# Mutations in a minibinder against phage phiC31 Gp26

The target was Gp26 from Streptomyces phage phiC31.

Target sequence: MPAPAQIFTQRDRLTLGAMGPKTQAAYVIISGWIATGRYGPGDKLPSERAMCEDLGIGRTALRQVLAKLVAEGILEVHQRSAYRVPSGMRISWVIEDHGANEATAPTIDSAAEALTAGVRSAYADEDTTTLAHILFNVVGPLRMKLVTDGRFEVERGRTWEAREGGIFVTLSPN

Starting binder sequence: DDDDDDDLRAQIAALKKILEKLAKKVGSPIAKYAVKQVKKFLKSDDDGNERSLIAKADYLRYAIQVVLTELWRARRRR

All structures and binding outcomes here were computed predictions, not experimental measurements.

## 1. R51Q and D58E

Both mutations lay in binder helix 3, where R51 formed a salt bridge with target D149 and D58 rested against target V147. The mutant came out far behind the starting design in the prediction and had no reliable pose. Neutral glutamine cannot form a salt bridge, which probably contributed.

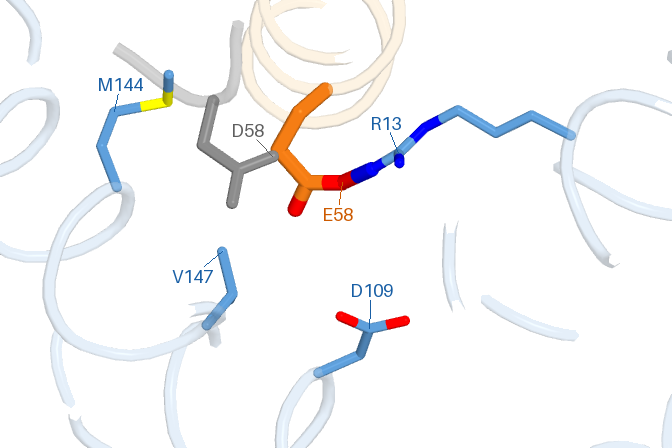
D58E with target R13, D109, M144 and V147, showing the old side chain in gray, the new one in orange and target residues in blue. The close-ups each come from a single predicted structure, whose polar contacts are dashed; the text goes by what most predictions agree on, which may be fewer bonds.

## 2. Y59E, I64M and R73M

In helix 3, Y59 hydrogen-bonded to the backbone of target F136 and covered G140 and M144. Binder I64 made no consistent contact, and R73 lay near the similarly charged target R120. The combination was predicted to be strongly deleterious. No convincing placement emerged, perhaps because glutamate put a charge where an aromatic ring had covered nonpolar surface.

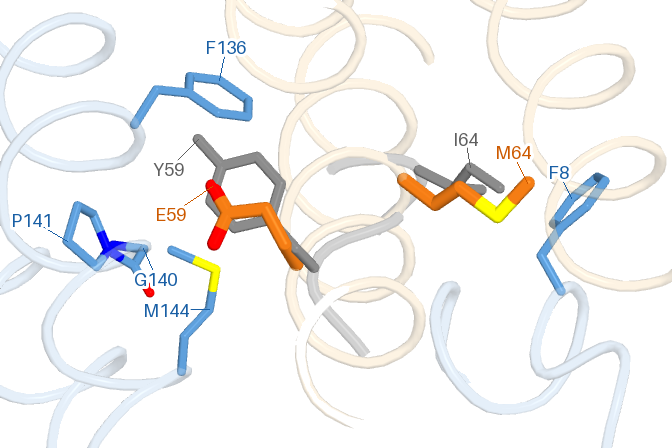
Y59E and I64M overlaid on the earlier pose, with target F136, G140 and M144.

## 3. R51N and Y62W

Binder R51 paired with target D149, while Y62, also in helix 3, lay against target T116, L135, V139, G140 and R143 and hydrogen-bonded to the L135 backbone. These mutations were predicted to destabilize the complex greatly. The pose was uncertain; the lost charge, the bulkier tryptophan or both could have been responsible.

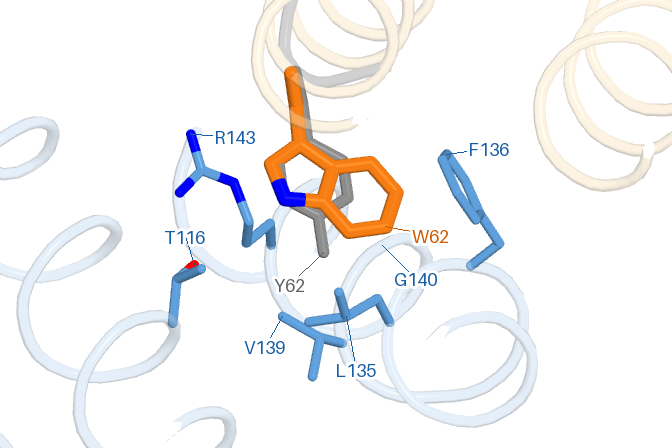
Y62W overlaid on the earlier pose, with target T116, L135, V139 and R143.

## 4. L15F, A63Q and L68I

L15 in helix 1 grazed target Q10. In helix 3, A63 brushed target F136 and L68 had no regular partner. The prediction put this mutant far behind the starting design, without a dependable pose. Such sparse original contacts did not explain the size of the loss.

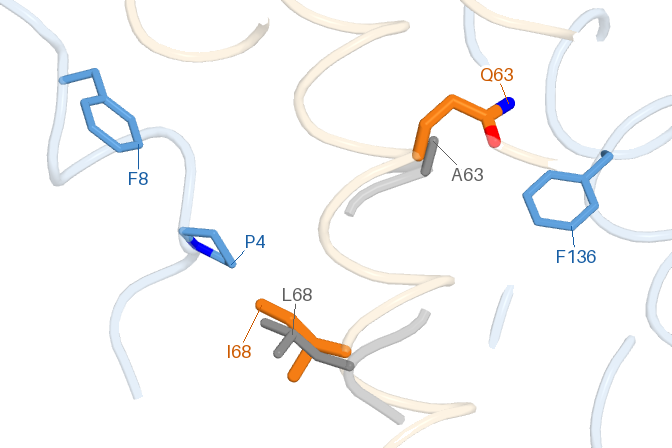
L68I and A63Q with target P4, F8 and F136.

## 5. Y33V and A34W

In helix 2, both Y33 and A34 pressed against target F136. The tyrosine also contacted target A132 and H133 and hydrogen-bonded to H133 and N137. The pair was predicted to be highly deleterious, and the binder could not be placed reliably. Valine lacks tyrosine's reach and hydroxyl, and tryptophan may have crowded target F136.

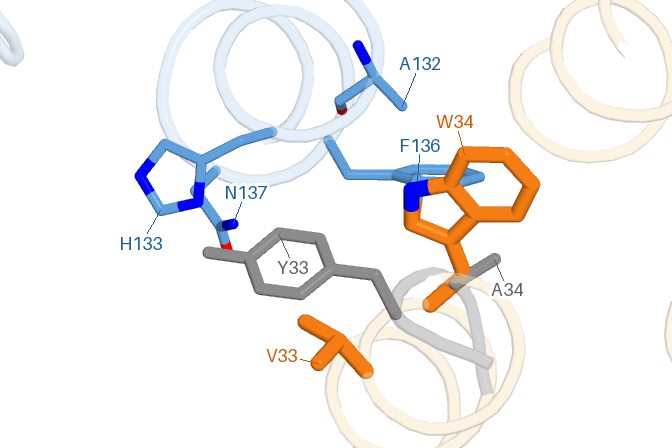
Y33V and A34W with target A132, H133, F136 and N137.

## 6. I18T, Y62E and A63F

I18 in helix 1 and A63 only skimmed target Q10 and F136, respectively, whereas Y62 occupied the patch around target L135 and V139. The mutant fell far behind in the prediction, with its pose unresolved. A carboxylate probably suited that largely nonpolar patch poorly, although the other mutations could have contributed.

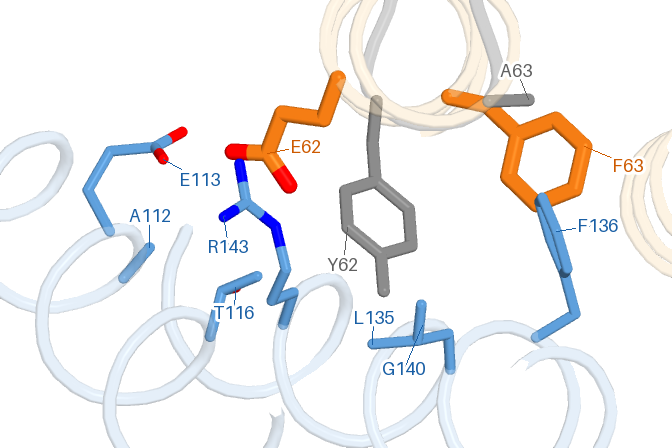
Y62E and A63F overlaid on the earlier pose, with target T116, L135, F136 and R143.

## 7. D58N and R73N

Binder D58 touched target V147, and R73 sat near target R120. Replacing both with asparagine was predicted to be deleterious, though less severely than the preceding mutants, and the starting design remained the running best. No trustworthy pose emerged. Losing the acid at position 58 may have outweighed any relief of repulsion at 73.

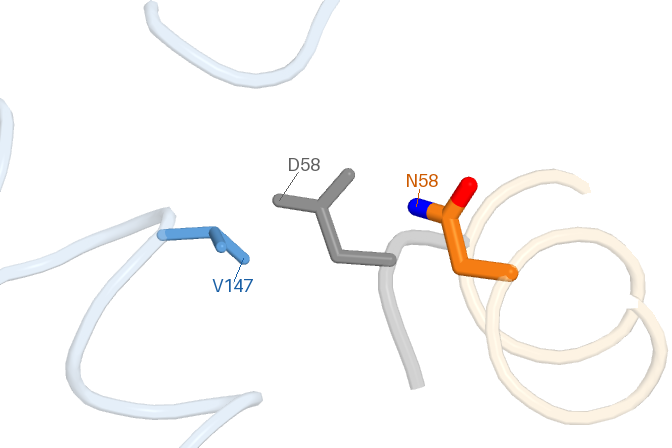
D58N with target V147.

## 8. Y62W, A63L and I64T

Of these consecutive binder residues, Y62 made extensive contact around target L135, A63 lightly touched target F136, and I64 had no lasting contact. The mutant was predicted to destabilize the complex severely, and its placement was uncertain. Both tryptophan mutants at position 62 had now lost, suggesting limited room, but neither isolated that mutation.

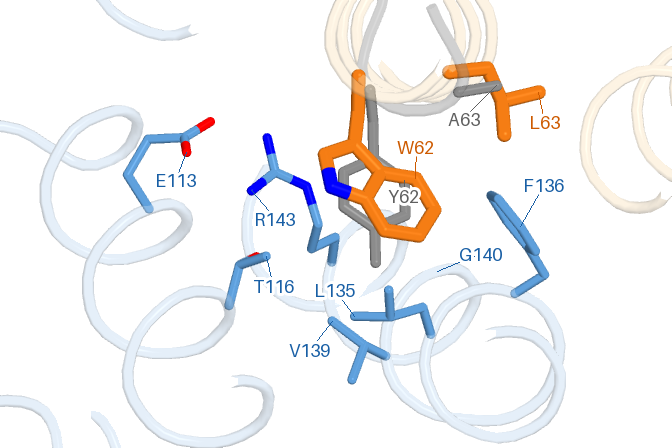
Y62W and A63L with target T116, L135, F136 and V139.

## 9. R51K and D58E

These mutations preserved the charges of R51, which paired with target D149, and D58, which met target V147. The mutant came out far ahead in the prediction and became the running best, carrying both mutations forward.

K51 kept the salt bridge and added contact with target T148. E58 retained target V147 and formed a salt bridge with R143, despite lying near the acidic D109. The pose shifted, separating binder I30 from target T128 and ending the packing of binder Y33 against target H133. Glutamate's extra methylene probably helped it reach R143. However, mutant 1 also carried E58 and differed only in having glutamine at 51, so lysine, probably through its charge, mattered greatly.

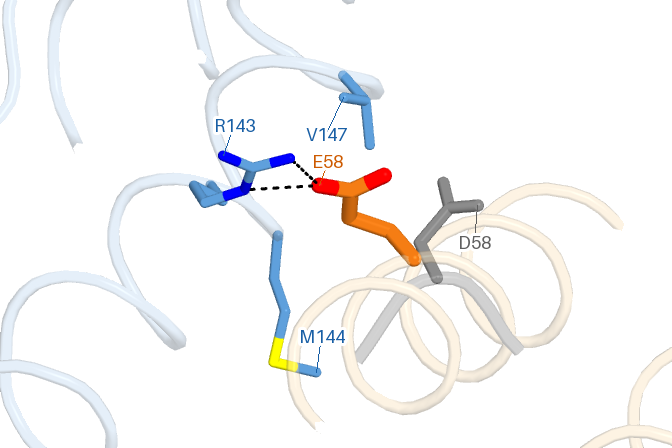
D58E with target R143, M144 and V147.

## 10. L15A, E58P and Y59F

In the running best, L15 had no persistent contact, E58 paired with target R143, and Y59 hydrogen-bonded to the target F136 backbone. The mutations were predicted to be strongly deleterious and left no credible pose. Proline removed the charge and probably distorted helix 3, while phenylalanine lacked the hydroxyl for that hydrogen bond.

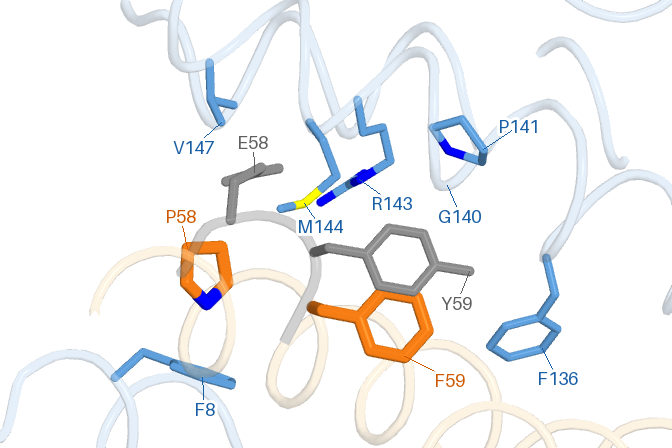
E58P and Y59F with target F136, R143, M144 and V147.

## 11. R61K, Y62F and R73Q

R61 in helix 3 had no regular target partner, Y62 hydrogen-bonded to the target L135 backbone, and R73 lay near target R120. The combination was predicted to be beneficial, and all three mutations joined the running best.

F62 held the same patch without the hydrogen bond and regained contact with target T116, while K61 and Q73 made no consistent contacts. As the pose shifted, binder V66 gained target L135, binder Y33 lost target A132, and binder E70 lost a salt bridge with target R120. The ring at 62 apparently mattered more than its hydroxyl, and Q73 may have eased repulsion, but no mutation could be credited alone.

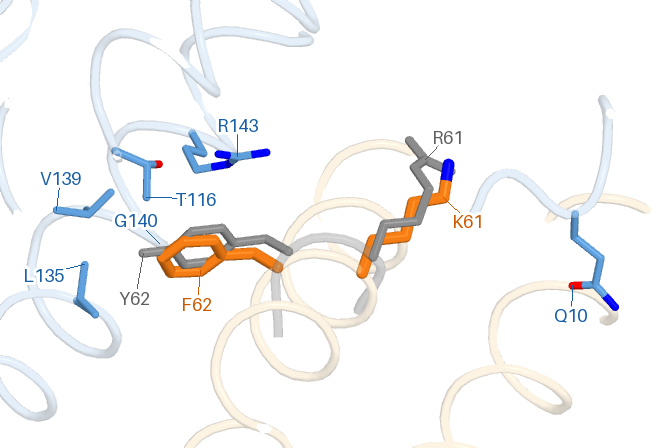
Y62F and R61K with target Q10, T116, L135, V139 and R143.

## 12. K40R, E58K and Y59H

K40 in helix 2 grazed target N137, E58 paired with target R143, and Y59 covered target F136, G140 and M144. The prediction placed this mutant far behind the running best, with no settled pose. Lysine could not pair with R143, and the shorter histidine probably could not reproduce tyrosine's contacts.

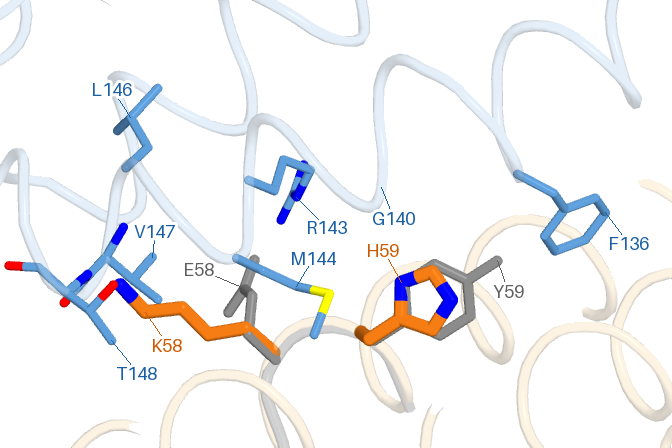
E58K and Y59H overlaid on the earlier pose, with target F136, R143, M144 and V147.

## 13. K51H, Y59I and Q65L

All three helix 3 residues made polar contacts: K51 with target D149, Y59 with the target F136 backbone, and Q65 with target E113. Their replacement was predicted to destabilize the complex greatly. The pose was unreliable, plausibly because a salt bridge and two hydrogen bonds were sacrificed together.

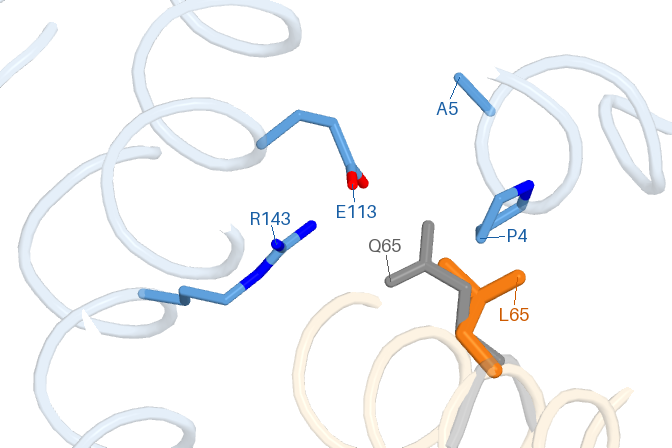
Q65L overlaid on the earlier pose, with target P4, A5, E113 and R143.

## 14. E58I and F62E

Binder E58 and F62 both contacted target R143, and the ring also covered target L135 and V139. The mutant was predicted to be highly deleterious and yielded no clear pose. It probably mismatched both sites, putting a hydrocarbon in place of a salt bridge and a charge against nonpolar surface.

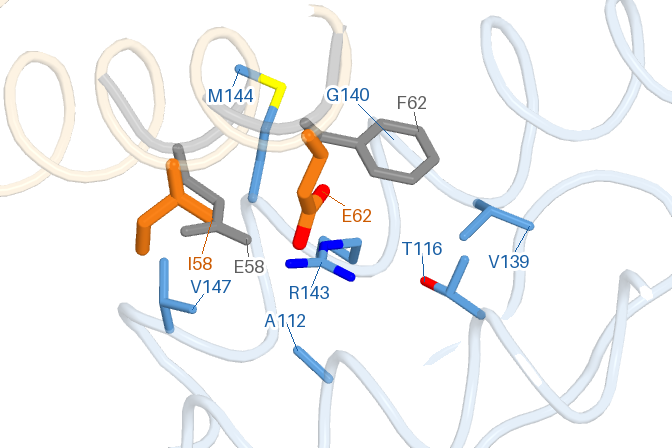
F62E and E58I overlaid on the earlier pose, with target T116, V139, R143 and V147.

## 15. A55Q, E58K and Q65V

In helix 3, A55 rested on target M144, E58 paired with target R143, and Q65 hydrogen-bonded to target E113. The mutant came out far behind in the prediction.

In a shifted pose, Q55 only brushed target M144 and T148, V65 touched target E113 without a hydrogen bond, and K58 paired with target D109. Binder K51 lost target T148 and D149, and binder F41 lost target P141. The new salt bridge and added packing against target L131, A132 and F136 apparently could not compensate.

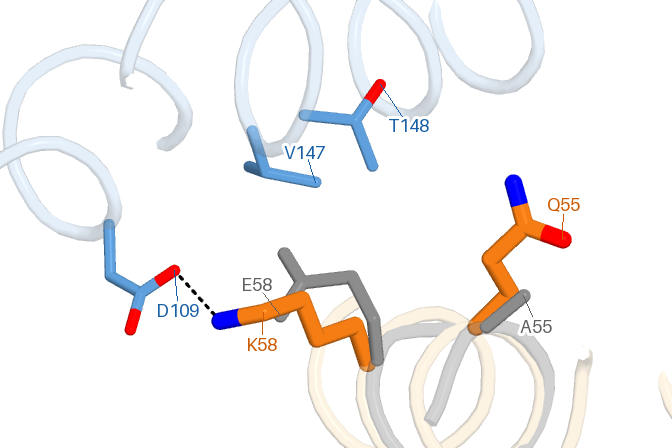
E58K and A55Q with target D109, V147 and T148, with the old binder overlaid on the new pose.

## The best design and what the predictions favored

Mutant 11 was the best overall. It carried R51K, D58E, R61K, Y62F and R73Q and came out far ahead of the starting design in the prediction, with a confidently modelled interface.

Final binder sequence: DDDDDDDLRAQIAALKKILEKLAKKVGSPIAKYAVKQVKKFLKSDDDGNEKSLIAKAEYLKFAIQVVLTELWQARRRR

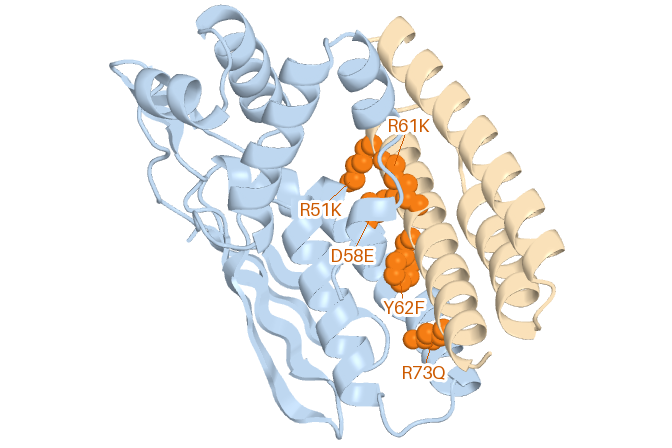
The final complex, with the target in pale blue, the binder in pale orange and side chains differing from the start as orange spheres.

The predictions favored a binder that covered the target's largely nonpolar helical surface from L135 to M144. In helix 3, this meant tyrosine at 59, bonded to the target F136 backbone, phenylalanine at 62, and compact nonpolar residues at 55 and 66. Y33, A34 and Q37 of helix 2 gathered around target F136. Polar partners flanked this core: lysine at 51 for target D149, glutamate at 58 for target R143, and glutamine at 65 for target E113. A neutral residue at 73 avoided a like charge near target R120.

The predictions disfavored mutants that lost the positive charge at 51 or the acid at 58, replaced Y33 or Y59, put tryptophan or glutamate at 62, or enlarged A34, A55 or A63. Because every mutant combined mutations, these preferences for individual positions remained inferences.